# Fitting a Minibinder to a DUF488 Family Protein

How does a small protein grip a surface where charged, aromatic and aliphatic side chains lie side by side? Each group it covers gives up some water, and the new contacts must repay that cost. Our target is a DUF488 family protein from Pseudomonadota, and our binder has 77 residues.

Target sequence: MTAFRVARIYDYQPQSGETAIFLDRLYPRGVHKELMAQIVWLKALTPSSELRRWYHADPDNRYDAFAARYREELQDAEHQAALAELWRLAKAQPHTVLLTAVKHPERSHISVLLDYLHEG

Starting binder: HNMNPEQKIEHVKNVLGAGMKDADIDLAMEELLKDAKALGDVELLKKILALLESFSKKNGGMIKSVIAKYRKAIKEQ

Modelled complex:
Amino acid sequence: MTAFRVARIYDYQPQSGETAIFLDRLYPRGVHKELMAQIVWLKALTPSSELRRWYHADPDNRYDAFAARYREELQDAEHQAALAELWRLAKAQPHTVLLTAVKHPERSHISVLLDYLHEG
Amino acid sequence: HNMNPEQKIEHVKNVLGAGMKDADIDLAMEELLKDAKALGDVELLKKILALLESFSKKNGGMIKSVIAKYRKAIKEQ
Repeated sequence: MTAFRVARIYDYQPQSGETAIFLDRLYPRGVHKELMAQIVWLKALTPSSELRRWYHADPDNRYDAFAARYREELQDAEHQAALAELWRLAKAQPHTVLLTAVKHPERSHISVLLDYLHEG
Repeated sequence: HNMNPEQKIEHVKNVLGAGMKDADIDLAMEELLKDAKALGDVELLKKILALLESFSKKNGGMIKSVIAKYRKAIKEQ
């Protein structure tokens, strides 16, 4: 079983032998193009723009529904293809880090994704 | 992530240069508009609008929806 570490992109420094996969839909604020060029930006695995917009309109009250809807999105054809790509990338190097700009990754789409990966 | 006005301009350039889809650029610039409006800095809004309009012209009229939102915000100030 492959274990994924999680880090905020703001705390990340590229390392040899490690694949870094950025998992936010939008370009991360304040991050230079040089860093972005050294990581894999897997946008197709992220929550849809529609779901993200809906969630951010009321995040204090919408997290549980957001998590359920993102899990549904993960089962569609586009996200399944992106999951296959994530596994391909994860097998190409000894280590894989999942990156996000989100302040609290433990309560975010990243934690939903990790739970999905461990269940499946 | 907090950004001063110069960082906001750099962020716009990064977003526009990242090969993002029309809808995702719209979303990113709508979110930035909220932050930029909170500053009350109409000159910043005008600088951002100029970058968006230049990008749209060069790219077949992309992002017209968010351009309209920036124009409205400037008019309302």

All structures and binding effects here are predicted, not measured. Each step edits the parent sequence, meaning the best binder so far.

## Step 1: Aspartate 24 to tyrosine

Problem: Does changing aspartate 24 to tyrosine make a weaker or stronger partner for the target?

Solution: Far weaker, the prediction says. In the binder's second helix, Asp24 forms a salt bridge with target Arg25 and a hydrogen bond with target Ser49. Tyrosine is bulky and uncharged, and no reliable binding arrangement emerges.

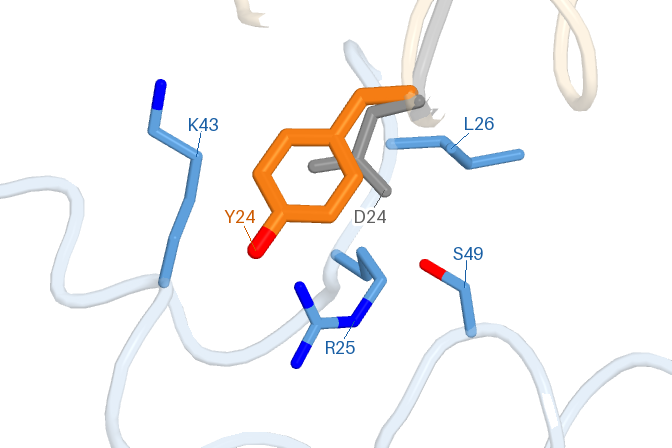
Aspartate 24 to tyrosine, overlaid on the parent pose, with the old side chain gray, the new orange, and target Arg25, Leu26, Lys43 and Ser49 blue. Here and below, any dashes link polar atoms that lie close in one sampled model; some don't hold up in repeat predictions, and the text doesn't count them.

## Step 2: Alanine 18 to glutamate

Problem: Is alanine 18 to glutamate expected to enhance or reduce affinity?

Solution: It is expected to reduce it sharply. Ala18, in the binder's first helix, rests against target Tyr27. Glutamate keeps that contact, reaches target Trp41 and makes a backbone hydrogen bond to target Lys43. Dehydrating a charge beside aromatic rings may outweigh these additions.

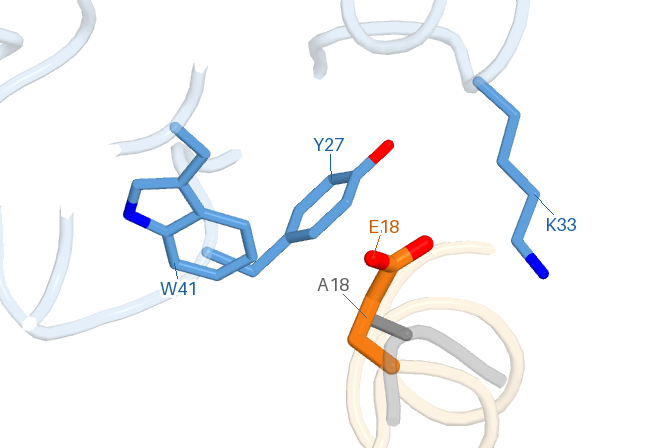
Alanine 18 to glutamate, with target Tyr27, Lys33 and Trp41.

## Step 3: Glutamate 30 to lysine

Problem: Does the glutamate 30 to lysine variant bind worse than the parent sequence?

Solution: Yes, it is predicted to be far worse. Glu30, in the binder's second helix, pairs with target Arg53. Lysine probably turns attraction into repulsion, and the binder's placement becomes uncertain.

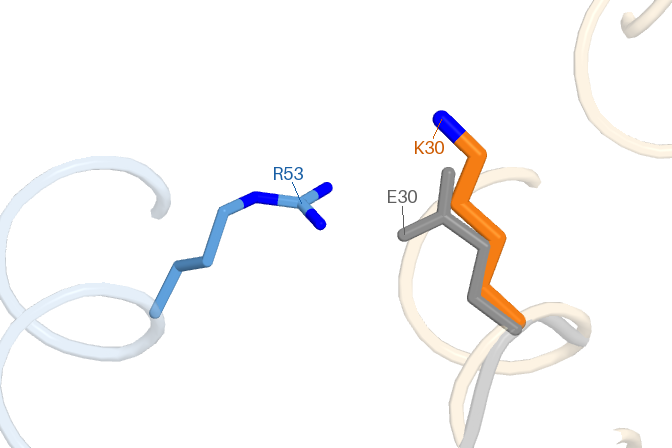
Glutamate 30 to lysine, overlaid on the parent pose beside target Arg53.

## Step 4: Aspartate 24 to leucine

Problem: Is the aspartate 24 to leucine variant a weaker or stronger partner?

Solution: Much weaker, as modelled. Leucine branches like aspartate but cannot form its polar bonds to target Arg25 and Ser49. No convincing complex is found.

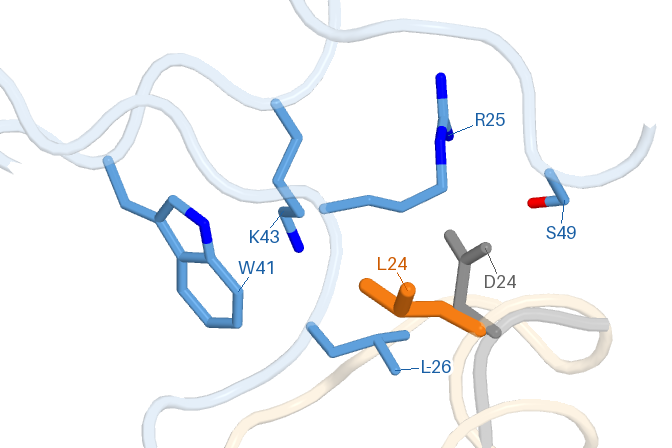
Aspartate 24 to leucine, overlaid on the parent pose near target Arg25, Leu26 and Ser49.

## Step 5: Glutamate 31 to glutamine

Problem: Should we expect glutamate 31 to glutamine to raise or lower affinity?

Solution: It is expected to raise it, and the edit is kept. Glu31, in the binder's second helix, forms a salt bridge with target Arg52, whereas neutral glutamine only grazes target Leu26, Arg29 and Arg52. These contacts do not explain the gain.

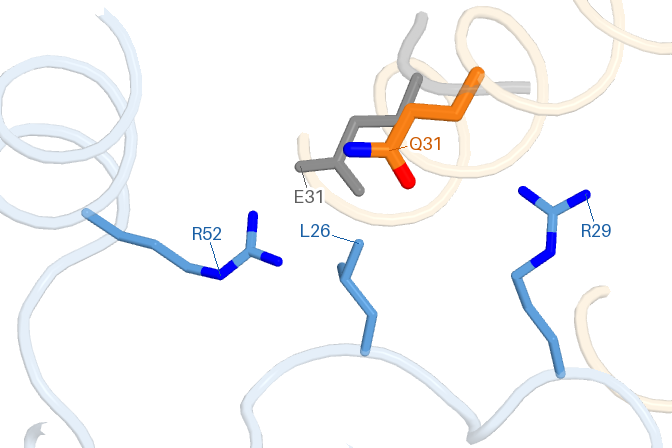
Glutamate 31 to glutamine, with target Leu26, Arg29 and Arg52.

## Step 6: Aspartate 24 to glycine

Problem: Does aspartate 24 to glycine make binding worse?

Solution: Yes, far worse in the prediction. Glycine leaves no side chain to meet target Arg25, Leu26 and Ser49, and may also loosen the helix. The binder has no dependable placement.

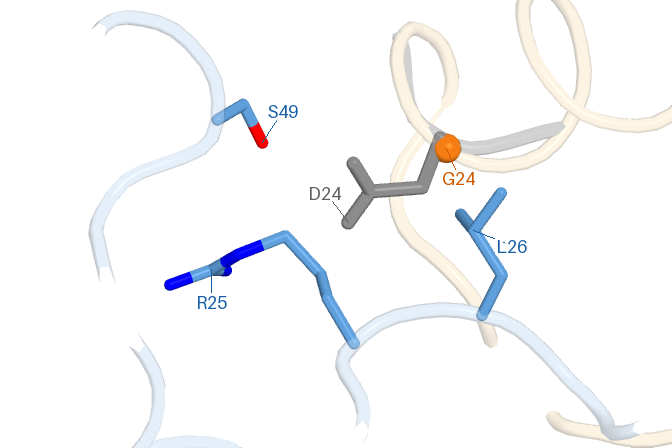
Aspartate 24 to glycine, overlaid on the parent pose near target Arg25, Leu26 and Ser49.

## Step 7: Alanine 28 to serine

Problem: Does alanine 28 to serine give a weaker or stronger partner?

Solution: Stronger, by prediction, so serine joins the parent sequence. This second-helix position only brushes target Leu26, with or without the added hydroxyl, leaving the reason unclear.

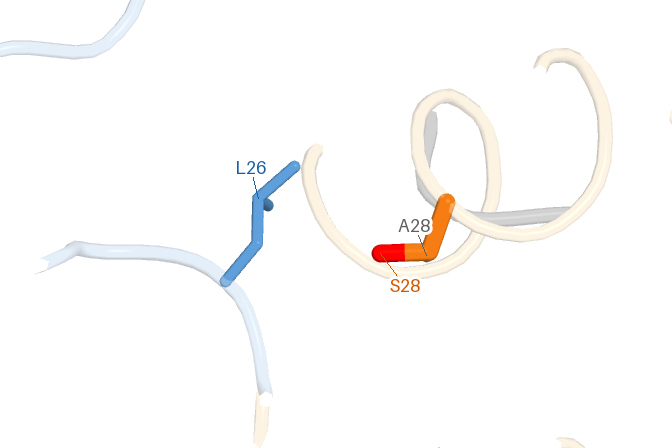
Alanine 28 to serine, with target Leu26.

## Step 8: Aspartate 24 to glutamine

Problem: Is aspartate 24 to glutamine expected to enhance or reduce affinity?

Solution: A large reduction is expected. Glutamine still lies against target Arg25 and Leu26, but loses the salt bridge and the hydrogen bond to target Ser49. A new hydrogen bond from binder Asn14 to the backbone of target Val31 does not compensate. The short, charged side chain seems to be what matters.

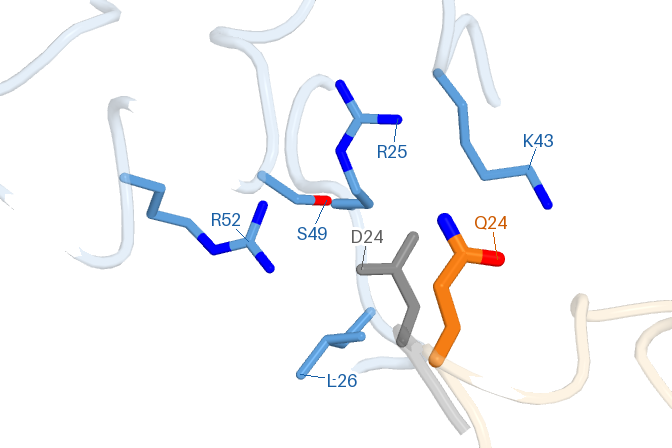
Aspartate 24 to glutamine, with target Arg25, Leu26 and Ser49.

## Step 9: Methionine 3 to valine

Problem: Is the methionine 3 to valine variant a worse binder than the parent sequence?

Solution: Yes, its computed binding is worse. From the binder's opening loop, Met3 reaches target Arg29 and Gly30. Shorter valine makes no lasting contact, and binder His1 also loses target Tyr10 and Arg29. Methionine may hold this whole end in place.

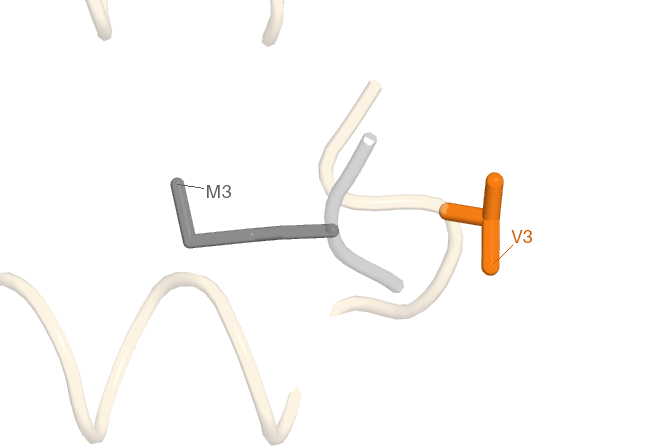
Methionine 3 to valine, with the old binder overlaid on the new pose.

## Step 10: Asparagine 14 to arginine

Problem: Is the asparagine 14 to arginine variant a weaker or stronger partner?

Solution: Far weaker, as predicted. Asn14, in the binder's first helix, sits against target Tyr27. With arginine, no trustworthy arrangement appears, perhaps because the longer side chain crowds the target loop.

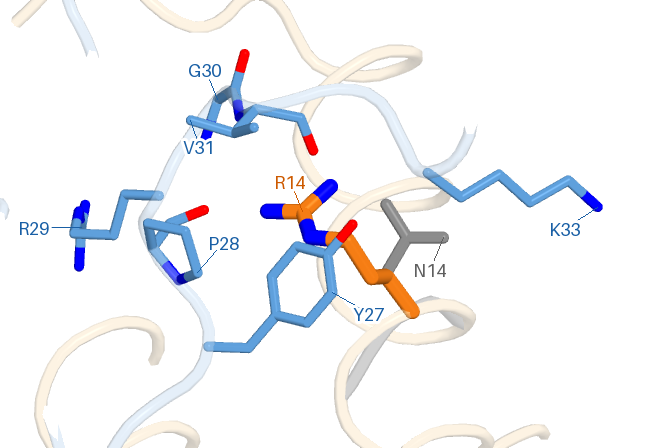
Asparagine 14 to arginine, overlaid on the parent pose near target Tyr27, Arg29 and Val31.

## Step 11: Lysine 21 to glutamate

Problem: Should lysine 21 to glutamate raise or lower affinity?

Solution: It is expected to lower it. Lys21, in the loop after the binder's first helix, has no stable target partner. Glutamate gains a salt bridge to target Arg25 and a hydrogen bond to target Ser49, which hardly explains a loss. Binder Asp24 already uses those partners, so another acid nearby may interfere.

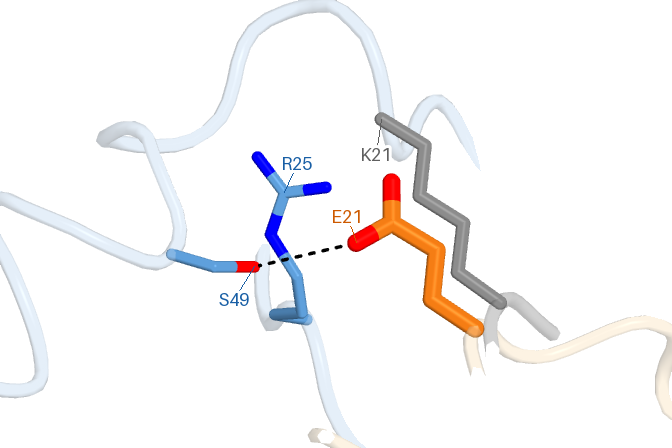
Lysine 21 to glutamate, with target Arg25 and Ser49.

## Step 12: Alanine 18 to valine

Problem: Does alanine 18 to valine make binding worse?

Solution: Yes, modelled binding is worse. In the current parent sequence, Ala18 touches target Trp41 and makes a backbone hydrogen bond to target Lys43. Valine adds contact with target Tyr27 but loses that bond, suggesting that extra bulk disturbs a close fit.

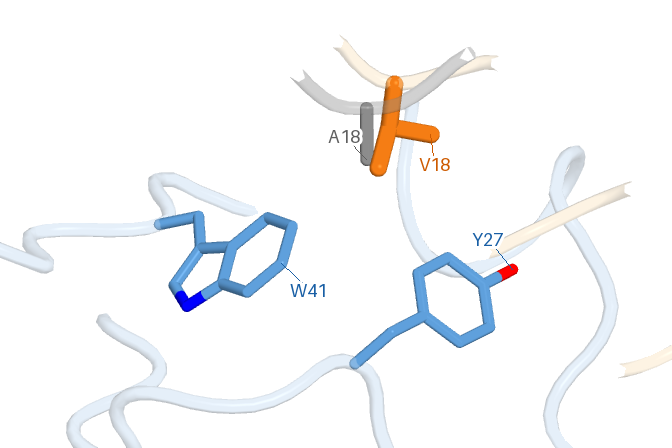
Alanine 18 to valine, with target Tyr27 and Trp41.

## Step 13: Asparagine 14 to tyrosine

Problem: Does asparagine 14 to tyrosine give a weaker or stronger partner?

Solution: Much weaker, the prediction says. A ring could in principle stack on target Tyr27, where asparagine rests, yet the binder cannot be placed reliably. As with arginine, size is a plausible cause.

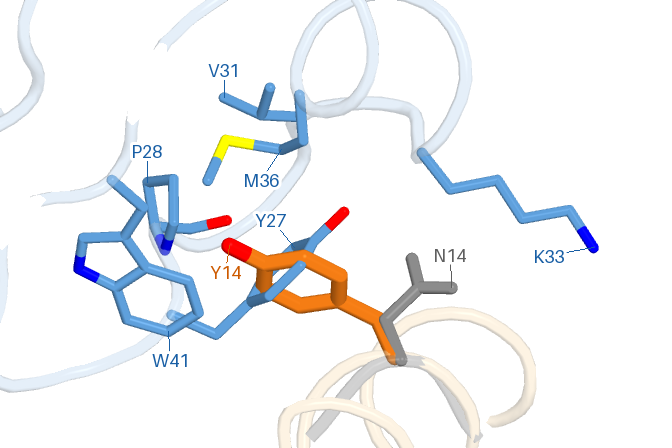
Asparagine 14 to tyrosine, overlaid on the parent pose near target Tyr27, Val31 and Trp41.

## Step 14: Leucine 27 to aspartate

Problem: Is leucine 27 to aspartate expected to enhance or reduce affinity?

Solution: It is expected to enhance it, and the edit carries forward. Leu27, in the binder's second helix, contacts target Leu26. Aspartate preserves that contact while settling against target Arg52 and Arg53 and forming salt bridges with them. Matching their positive charge probably accounts for the gain.

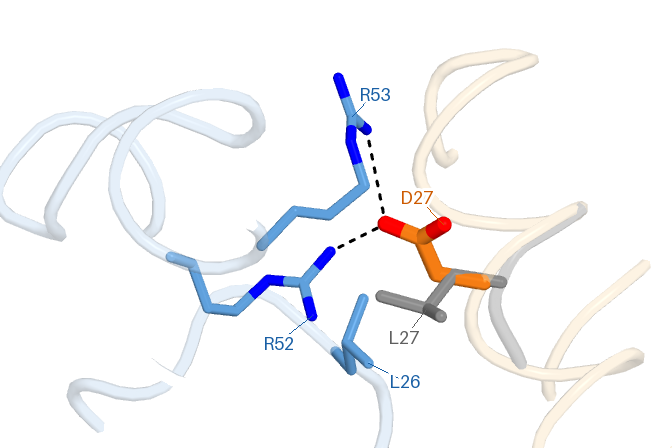
Leucine 27 to aspartate, with target Leu26, Arg52 and Arg53.

## Step 15: Lysine 21 to glutamate

Problem: With binder Asp27 in place, is lysine 21 to glutamate worse than the parent sequence?

Solution: Yes, it is again predicted to bind worse. Binder Lys21 now lies near the like charge of target Arg25. Glutamate removes that apparent repulsion but finds no lasting partner. The contacts leave this loss unexplained.

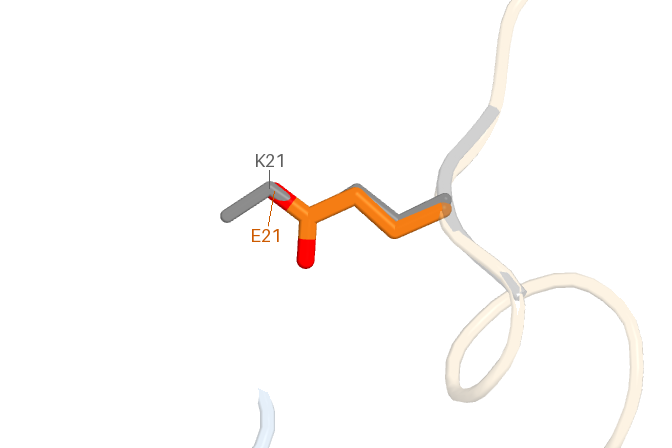
Lysine 21 to glutamate, with no target residue near enough to draw.

## Step 16: Alanine 18 to phenylalanine

Problem: Is the alanine 18 to phenylalanine variant a weaker or stronger partner?

Solution: Weaker, as computed. The ring keeps contact with target Trp41 and adds target Tyr27, Lys33 and Met36, but the backbone hydrogen bond to target Lys43 disappears. Every larger residue tried here fares worse, suggesting limited room.

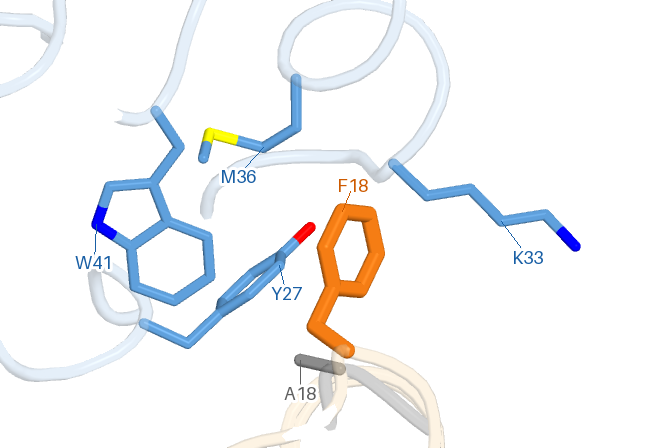
Alanine 18 to phenylalanine, with target Tyr27, Lys33, Met36 and Trp41.

## Step 17: Alanine 36 to valine

Problem: Should alanine 36 to valine raise or lower affinity?

Solution: It is expected to do neither, so alanine stays. Neither side chain steadily touches the target from this second-helix position, which probably explains the indifference.

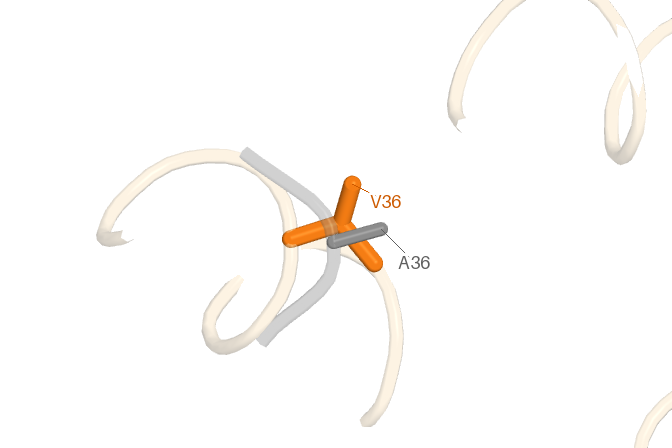
Alanine 36 to valine, with no target residue near enough to draw.

## What does this target want?

The best design combines glutamate 31 to glutamine, alanine 28 to serine and leucine 27 to aspartate. It is predicted to bind far better than the starting binder, with a confidently modelled interface.

Final binder: HNMNPEQKIEHVKNVLGAGMKDADIDDSMEQLLKDAKALGDVELLKKILALLESFSKKNGGMIKSVIAKYRKAIKEQ

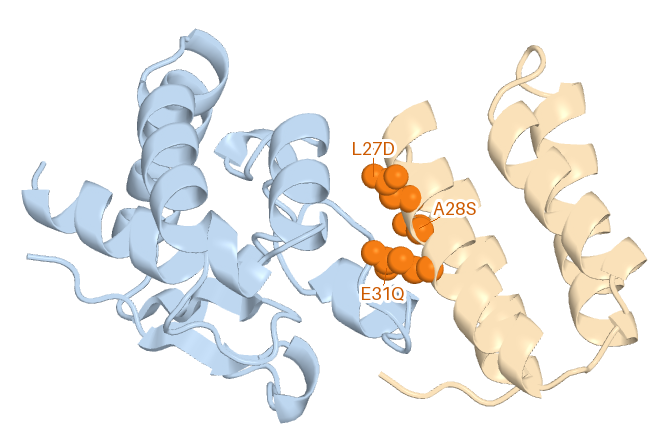
The final complex, with the target pale blue, the binder pale orange and the changed side chains as orange spheres.

The predictions favor well-placed acids along the binder's second helix: Asp24 for target Arg25 and Ser49, and Asp27 for target Arg52 and Arg53. Binder Asp35 pairs with target Arg29, though no step tests it. More negative charge is not always better, since glutamine at binder position 31 and lysine at 21 both outperform glutamate. Serine is favored at 28, for unclear reasons.

Near target Tyr27 and Trp41, the predictions favor the binder's compact Asn14 and Ala18, while its long Met3 reaches target Arg29 and Gly30. Binder His1, His11, Val15 and Met20 supply further, untested packing. The predictions argue against replacing binder Asp24, enlarging positions 14 or 18, shortening Met3 to valine, or putting lysine at 30, opposite target Arg53.